Side-chain substitutions in a minibinder against a DUF7660 protein

The target is a DUF7660 domain-containing protein from Bacteroidota.

Target sequence: MGNNTLPEEVTDRKSFVEFCNSLRTEFNADNDSWKNNTLSTFLEALESYANDIQGYYNNNHLGINADIPTWRTFAAILRGASIYE

Starting minibinder, the first template: MEEFRRLHREFLRLYEAAISRPDFSAELKARLRRQGERGIAQSERLLRRVEAAGGRDPALLRELVMLAIYTLEVLHVAVGRAEREEAERRAQ

All structures and binding outcomes here are computed predictions, not measurements.

Q: What happens when the binder's glutamine 35 goes to glutamate, glutamate 83 to aspartate and arginine 84 to glutamine?

A: The mutant is far less likely to bind, by the model, and has no reliable placement. In the template, Gln35 hydrogen-bonds to the backbone of target Ile83 and Glu85, Glu83 grazes target Asn59, and Arg84 pairs with target Asp52. Glutamate cannot donate hydrogen bonds as glutamine does and may repel Glu85, though the three effects cannot be separated. The template stays.

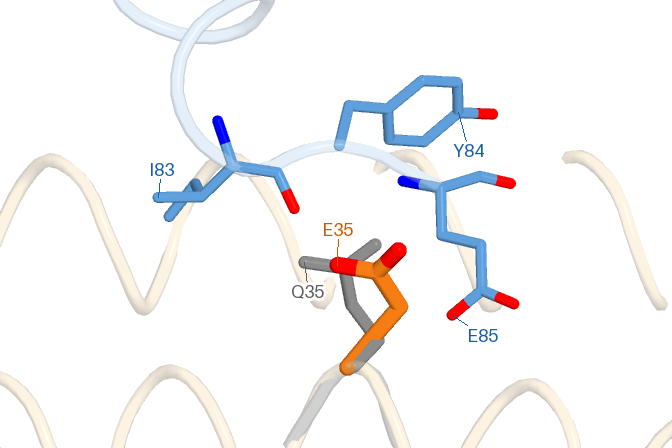
Glutamine 35 to glutamate, overlaid on the template's pose near target Ile83, Tyr84 and Glu85, with the old side chain gray, the new one orange and the target blue. Only one of the repeated predictions is pictured each time, with dashes for its possible hydrogen bonds; a bond that most other predictions lack is treated as absent in the text.

Q: How does the binder fare with glutamate 16 to arginine, glycine 39 to alanine and arginine 84 to glutamine?

A: This is a predicted gain, and the mutant becomes the template. Position 16 makes no lasting target contact either way, Ala39 brushes target Ile83, and Gln84 gives up the salt bridge to target Asp52. The binder shifts, with its Arg38 now hydrogen-bonding to the Ile83 backbone in place of Gln35. Alanine may steady the second helix better than glycine, but no substitution is tested alone.

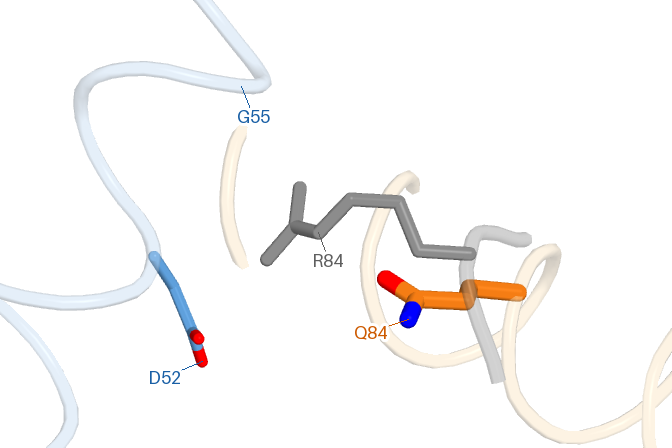
Arginine 84 to glutamine, with target Asp52 and Gly55.

Q: What about glutamine 35 to arginine, alanine 41 to serine and glutamate 73 to alanine?

A: Together they are predicted to destabilize the complex severely, leaving its arrangement uncertain, so none is kept. Binder Gln35 lies against target Ile83, Tyr84 and Glu85, while Ala41 only skims target Ser33. Binder Glu73 rests on target Tyr56 and Tyr57, hydrogen-bonds to the latter and pairs with target Arg72. Alanine cannot make those polar links, and arginine may be too long for position 35; either could contribute.

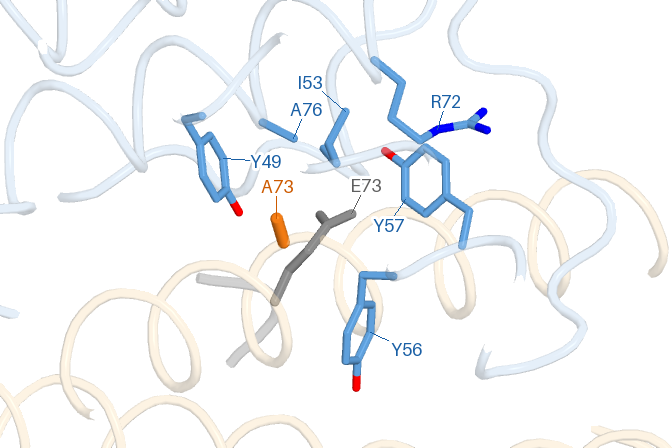
Glutamate 73 to alanine, with target residues including Tyr56, Tyr57 and Arg72.

Q: What follows from histidine 76 to tyrosine with glutamine 84 to arginine?

A: The mutant is predicted to bind worse and is set aside. Binder Tyr76 sits on target Tyr56 as histidine does, and Arg84 restores the salt bridge to target Asp52. Elsewhere, binder Gln35 and Arg38 lose contacts with target Ile83. Those losses may outweigh the restored bridge, a reminder to judge a charge pair along with the rest of the interface.

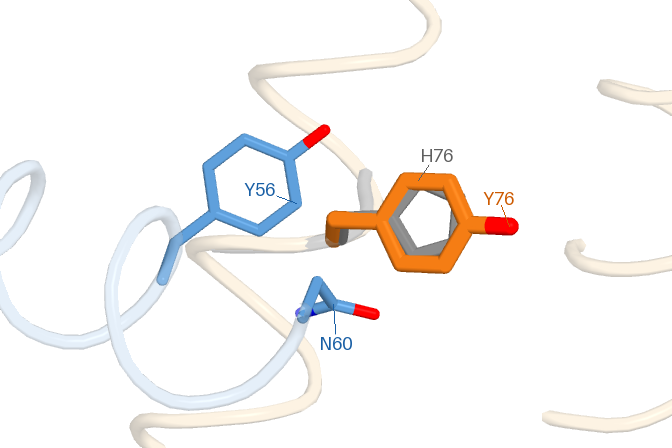
Histidine 76 to tyrosine, with target Tyr56 and Asn60.

Q: How do arginine 31 to tyrosine and glutamine 42 to threonine affect the complex?

A: They bring a large predicted loss, and the template stands. Binder Tyr31 keeps arginine's contact with target Glu85 and adds a hydrogen bond to target Tyr84. Binder Gln42 hydrogen-bonds to target Arg79, Ser82 and the Ser33 backbone, whereas the shorter Thr42 holds on to nothing, and the binder moves. Lost reach at position 42 is a plausible cause, though not isolated.

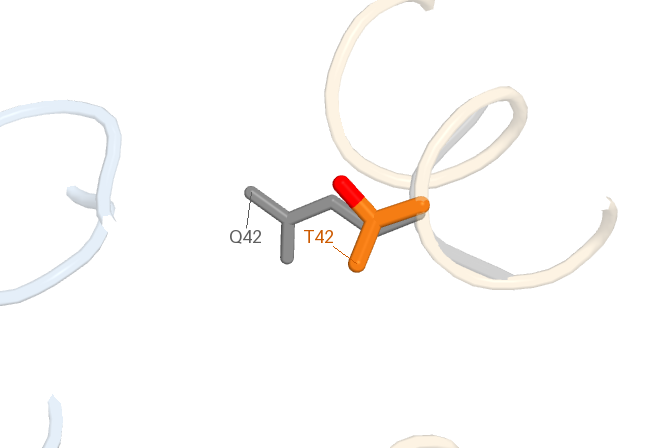
Glutamine 42 to threonine, with the old binder overlaid on the new pose and no target residue near enough to draw.

Q: What is the effect of histidine 8 to arginine, leucine 28 to alanine and histidine 76 to tyrosine?

A: The model makes this mutant more likely to bind, and it is the new template. Positions 8 and 28 stay off the target. Binder Tyr76 now touches target Asn60 as well as Tyr56, as suits a larger ring. The binder shifts, and its Gln42 loses the bonds to target Arg79 and Ser82. Tyr76 also appears in an earlier predicted loss, so its value may depend on the accompanying substitutions.

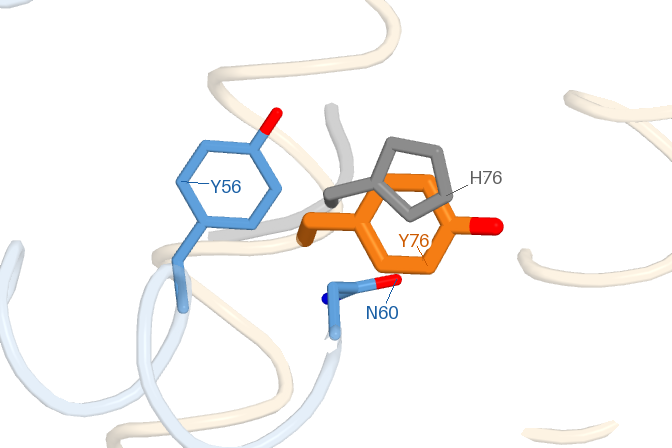
Histidine 76 to tyrosine, beside target Tyr56 and Asn60.

Q: What comes of leucine 46 to valine and leucine 67 to alanine?

A: The pair is expected to help, and both are carried forward. Neither binder position has a lasting target contact before or after, so direct contacts do not explain the result. Binder Arg45 gains a salt bridge to target Asp30 and rests against Ser33, while binder Met66 leaves target Thr5. Smaller side chains may let the helices settle differently.

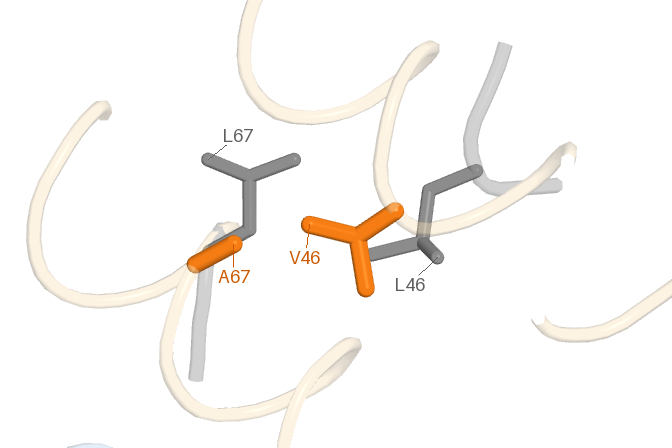
Leucine 46 to valine and leucine 67 to alanine, with no target residue near enough to draw.

Q: How does the model treat arginine 45 to serine with glutamate 83 to tryptophan?

A: It predicts much worse binding and cannot place the mutant with confidence; the template is unchanged. Serine has neither the length nor the charge for binder Arg45's bridge to target Asp30. Tryptophan puts a bulky ring where binder Glu83 hydrogen-bonds to target Asn59. Either change could be responsible.

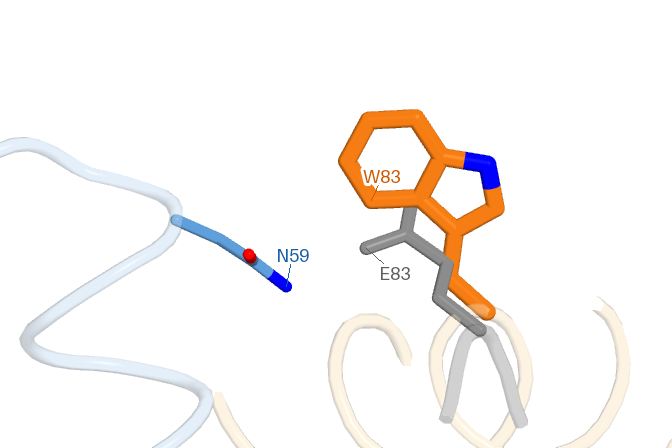
Glutamate 83 to tryptophan, overlaid on the template's pose near target Asn59.

Q: And arginine 49 to valine with tyrosine 76 to methionine?

A: These are expected to hurt greatly and are dropped. Binder Val49 loses arginine's faint contact with target Met1, and Met76 keeps target Tyr56 but not Asn60. A flexible chain may cover this patch less well than a ring, although such modest contact changes do not fully explain so large an effect.

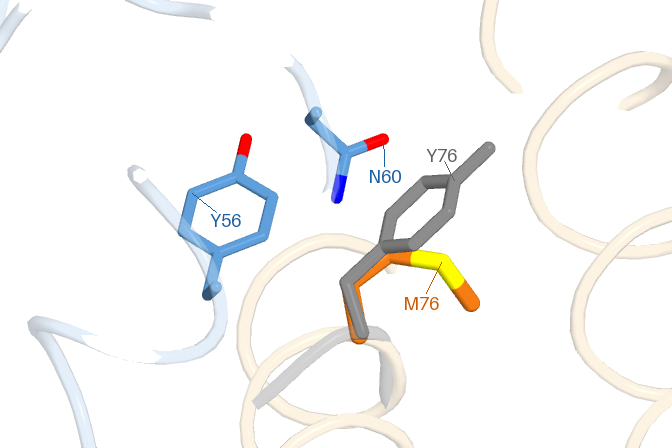
Tyrosine 76 to methionine, with target Tyr56 and Asn60.

Q: What does valine 77 to phenylalanine do alone?

A: It is predicted to destabilize the complex strongly, with no dependable pose, so valine stays. Binder Val77, on the third helix, nestles among target Tyr49, Asp52, Ile53, Tyr56 and Tyr84. This largely hydrophobic pocket probably has no room for a phenyl ring.

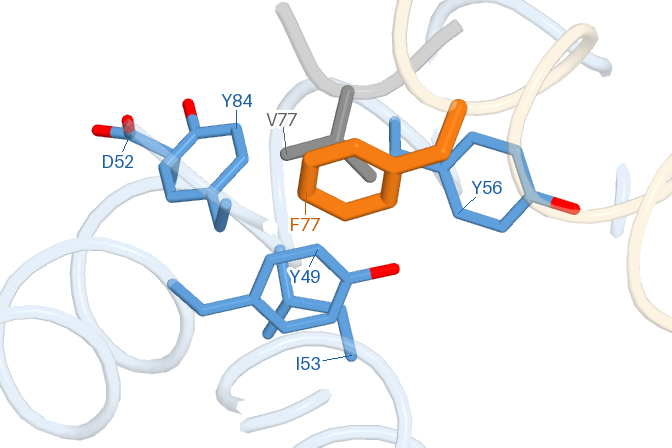
Valine 77 to phenylalanine, among target Tyr49, Asp52, Ile53, Tyr56 and Tyr84.

Q: What does valine 74 to alanine do alone?

A: The result is a large predicted loss, with the binder's position unresolved, and it is not kept. Binder Val74, one turn from Val77, presses against target Tyr49 and Ile83. Trimming it to a methyl group probably leaves a gap between these hydrophobic side chains.

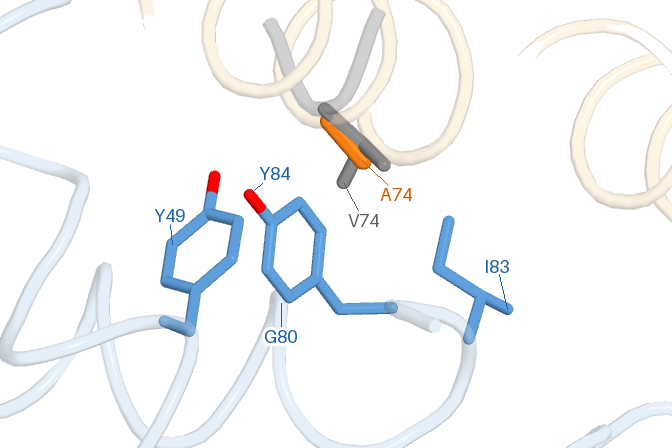
Valine 74 to alanine, with target Tyr49, Gly80, Ile83 and Tyr84.

Q: How does valine 77 to alanine compare with the template?

A: By the model it is much less likely to bind, and valine again remains. Binder Ala77 still touches target Tyr49, Asp52 and Tyr84 but no longer reaches Ile53 or Tyr56. The binder's Arg45 and Glu83 also lose their polar links to the target. With both a larger and a smaller residue disfavored, the pocket appears to select for size.

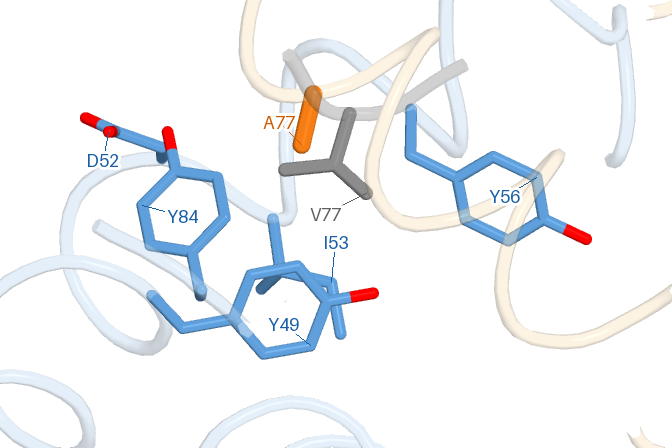
Valine 77 to alanine, among target Tyr49, Asp52, Ile53, Tyr56 and Tyr84.

Q: What results from arginine 31 to valine, glutamine 42 to glutamate and methionine 66 to glutamate?

A: Predicted binding is far worse, no trustworthy pose emerges, and the template stays. Binder Arg31 only grazes target Glu85, and Gln42 lightly touches target Ser33 and Ile83. Binder Met66 lies on target Asn4 and Leu6, where a charge would suit the leucine poorly. The mutant is also more negative against an acidic target, which may add to the cost.

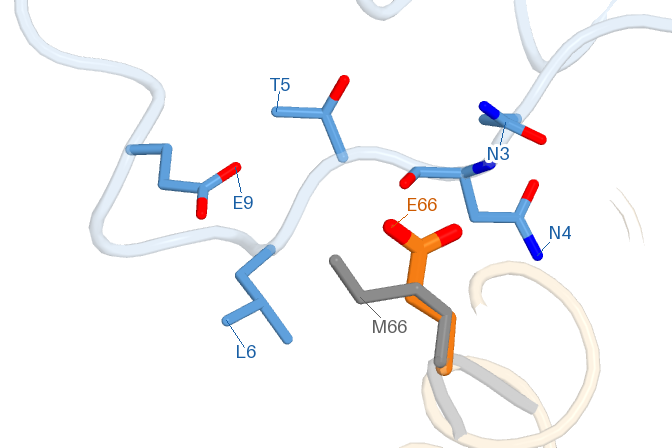
Methionine 66 to glutamate, overlaid on the template's pose near target Asn4, Thr5, Leu6 and Glu9.

Q: What does glutamate 83 to aspartate do alone?

A: It is predicted to stabilize the complex, and this mutant becomes the template. Binder Asp83 keeps the hydrogen bond to target Asn59, so the contacts show no clear reason. A shorter side chain may give up less freedom in making that bond. The result suggests that the first mutant's predicted loss comes from its other substitutions or its different template.

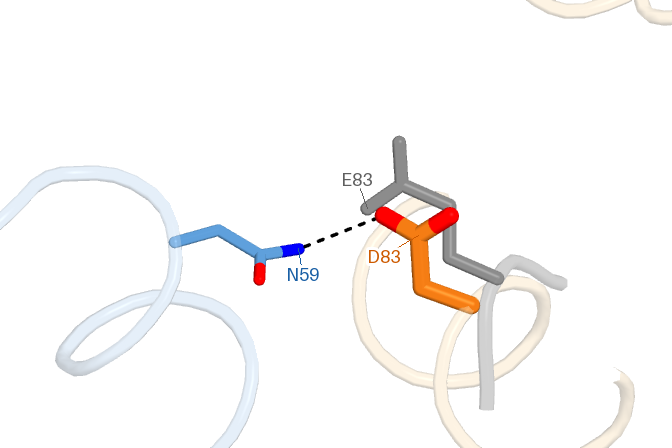
Glutamate 83 to aspartate, with target Asn59.

Q: What happens with arginine 31 to leucine, alanine 78 to valine and aspartate 83 to phenylalanine?

A: The set is expected to hurt badly, leaves the pose in doubt and is discarded. Binder Arg31 and Ala78 only skim target Glu85 and Tyr84 respectively, though valine might crowd the tyrosine. Phenylalanine cannot replace binder Asp83's hydrogen bond to target Asn59. The share of each is unknown.

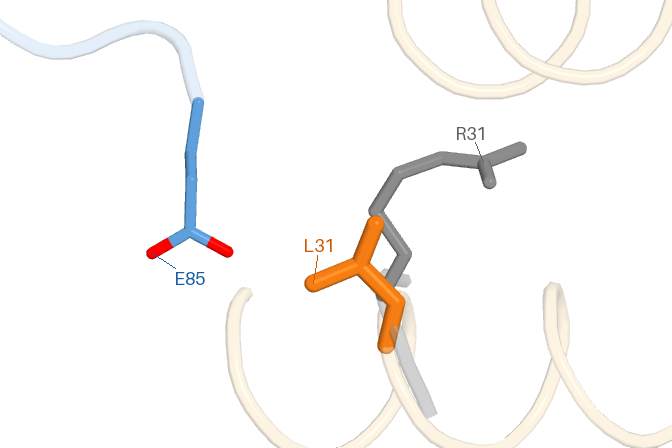
Arginine 31 to leucine, overlaid on the template's pose near target Glu85.

Q: How about arginine 45 to tyrosine with aspartate 83 to phenylalanine?

A: A large predicted loss follows, without a credible pose, and the template holds. The binder's salt bridge to target Asp30 and hydrogen bond to target Asn59 are both traded for uncharged rings. As with serine and tryptophan earlier, both positions change together, so neither can be singled out.

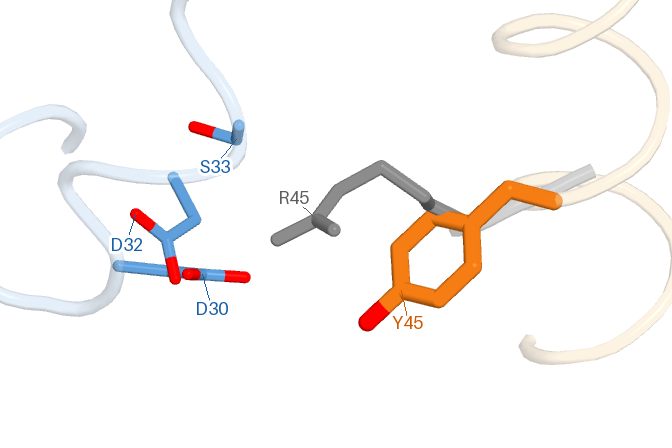
Arginine 45 to tyrosine, overlaid on the template's pose near target Asp30, Asp32 and Ser33.

Q: What is the outcome of arginine 34 to lysine with tyrosine 76 to phenylalanine?

A: The model finds this mutant far less likely to bind and gives it no firm placement, so it is not adopted. Binder Arg34 lies along target Glu85 and forms a salt bridge with it; lysine keeps the charge but lacks the broad guanidinium group. Phenylalanine removes the hydroxyl from binder Tyr76, which touches target Tyr56 and Asn60. Either detail may matter, conservative as both look.

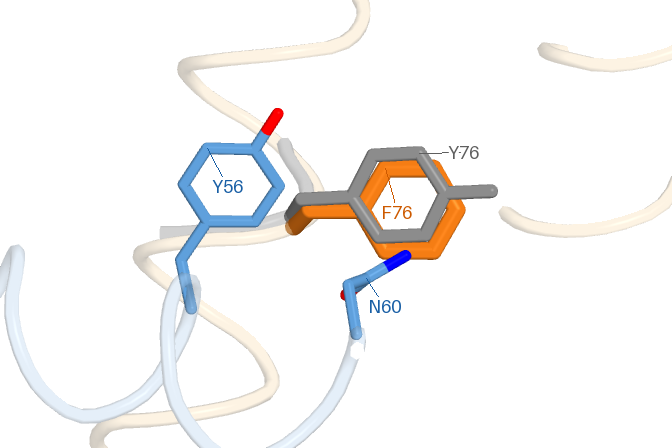
Tyrosine 76 to phenylalanine, overlaid on the template's pose near target Tyr56 and Asn60.

The best design overall is the template made by glutamate 83 to aspartate, predicted to bind far better than the start and with a confidently modelled interface. It also carries Arg8, Arg16, Ala28, Ala39, Val46, Ala67, Tyr76 and Gln84.

Final sequence: MEEFRRLRREFLRLYRAAISRPDFSAEAKARLRRQGERAIAQSERVLRRVEAAGGRDPALLRELVMAAIYTLEVLYVAVGRADQEEAERRAQ

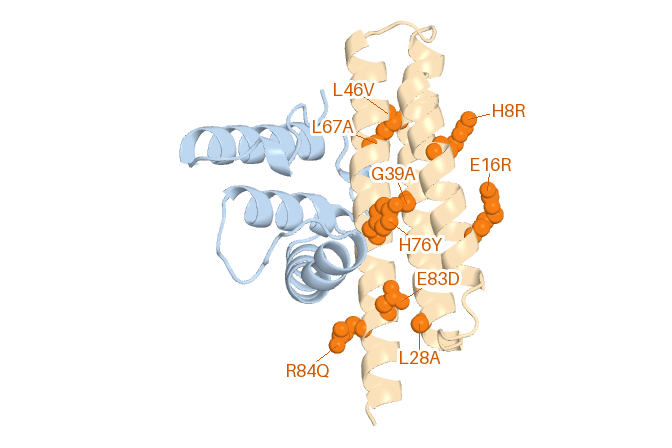
The final complex, with the target pale blue, the binder pale orange and side chains that differ from the start as orange spheres.

The predictions favor a closely fitted hydrophobic center on the binder's third helix. Val74 meets target Tyr49, Ile83 and Tyr84, and Val77 fills the pocket lined by target Tyr49, Asp52, Ile53, Tyr56 and Tyr84. Around them, binder Met66 and Ile69 cover target Leu6, Tyr70 lies on target Arg79 and Ile83, and Glu73 and Tyr76 rest on target Tyr56.

At the edges, the favored design offers arginines to the target's acids: binder Arg34 and Arg38 to Glu85, Arg45 to Asp30, and Arg81 to Asp52. Binder Gln35 bonds to the backbone at the end of the target chain, Gln42 reaches target Ser33 and Ile83, and Asp83 is preferred over glutamate opposite target Asn59. A further bridge to Asp52 from binder position 84 appears dispensable.

The predictions argue most directly against shrinking either central valine or enlarging Val77 to phenylalanine. With less certainty, since these substitutions come in groups, they disfavor charges at binder positions 35 and 66, losing Arg34 or Arg45, shortening Gln42 or Glu73, replacing Tyr76, and bulky aromatic rings at position 83.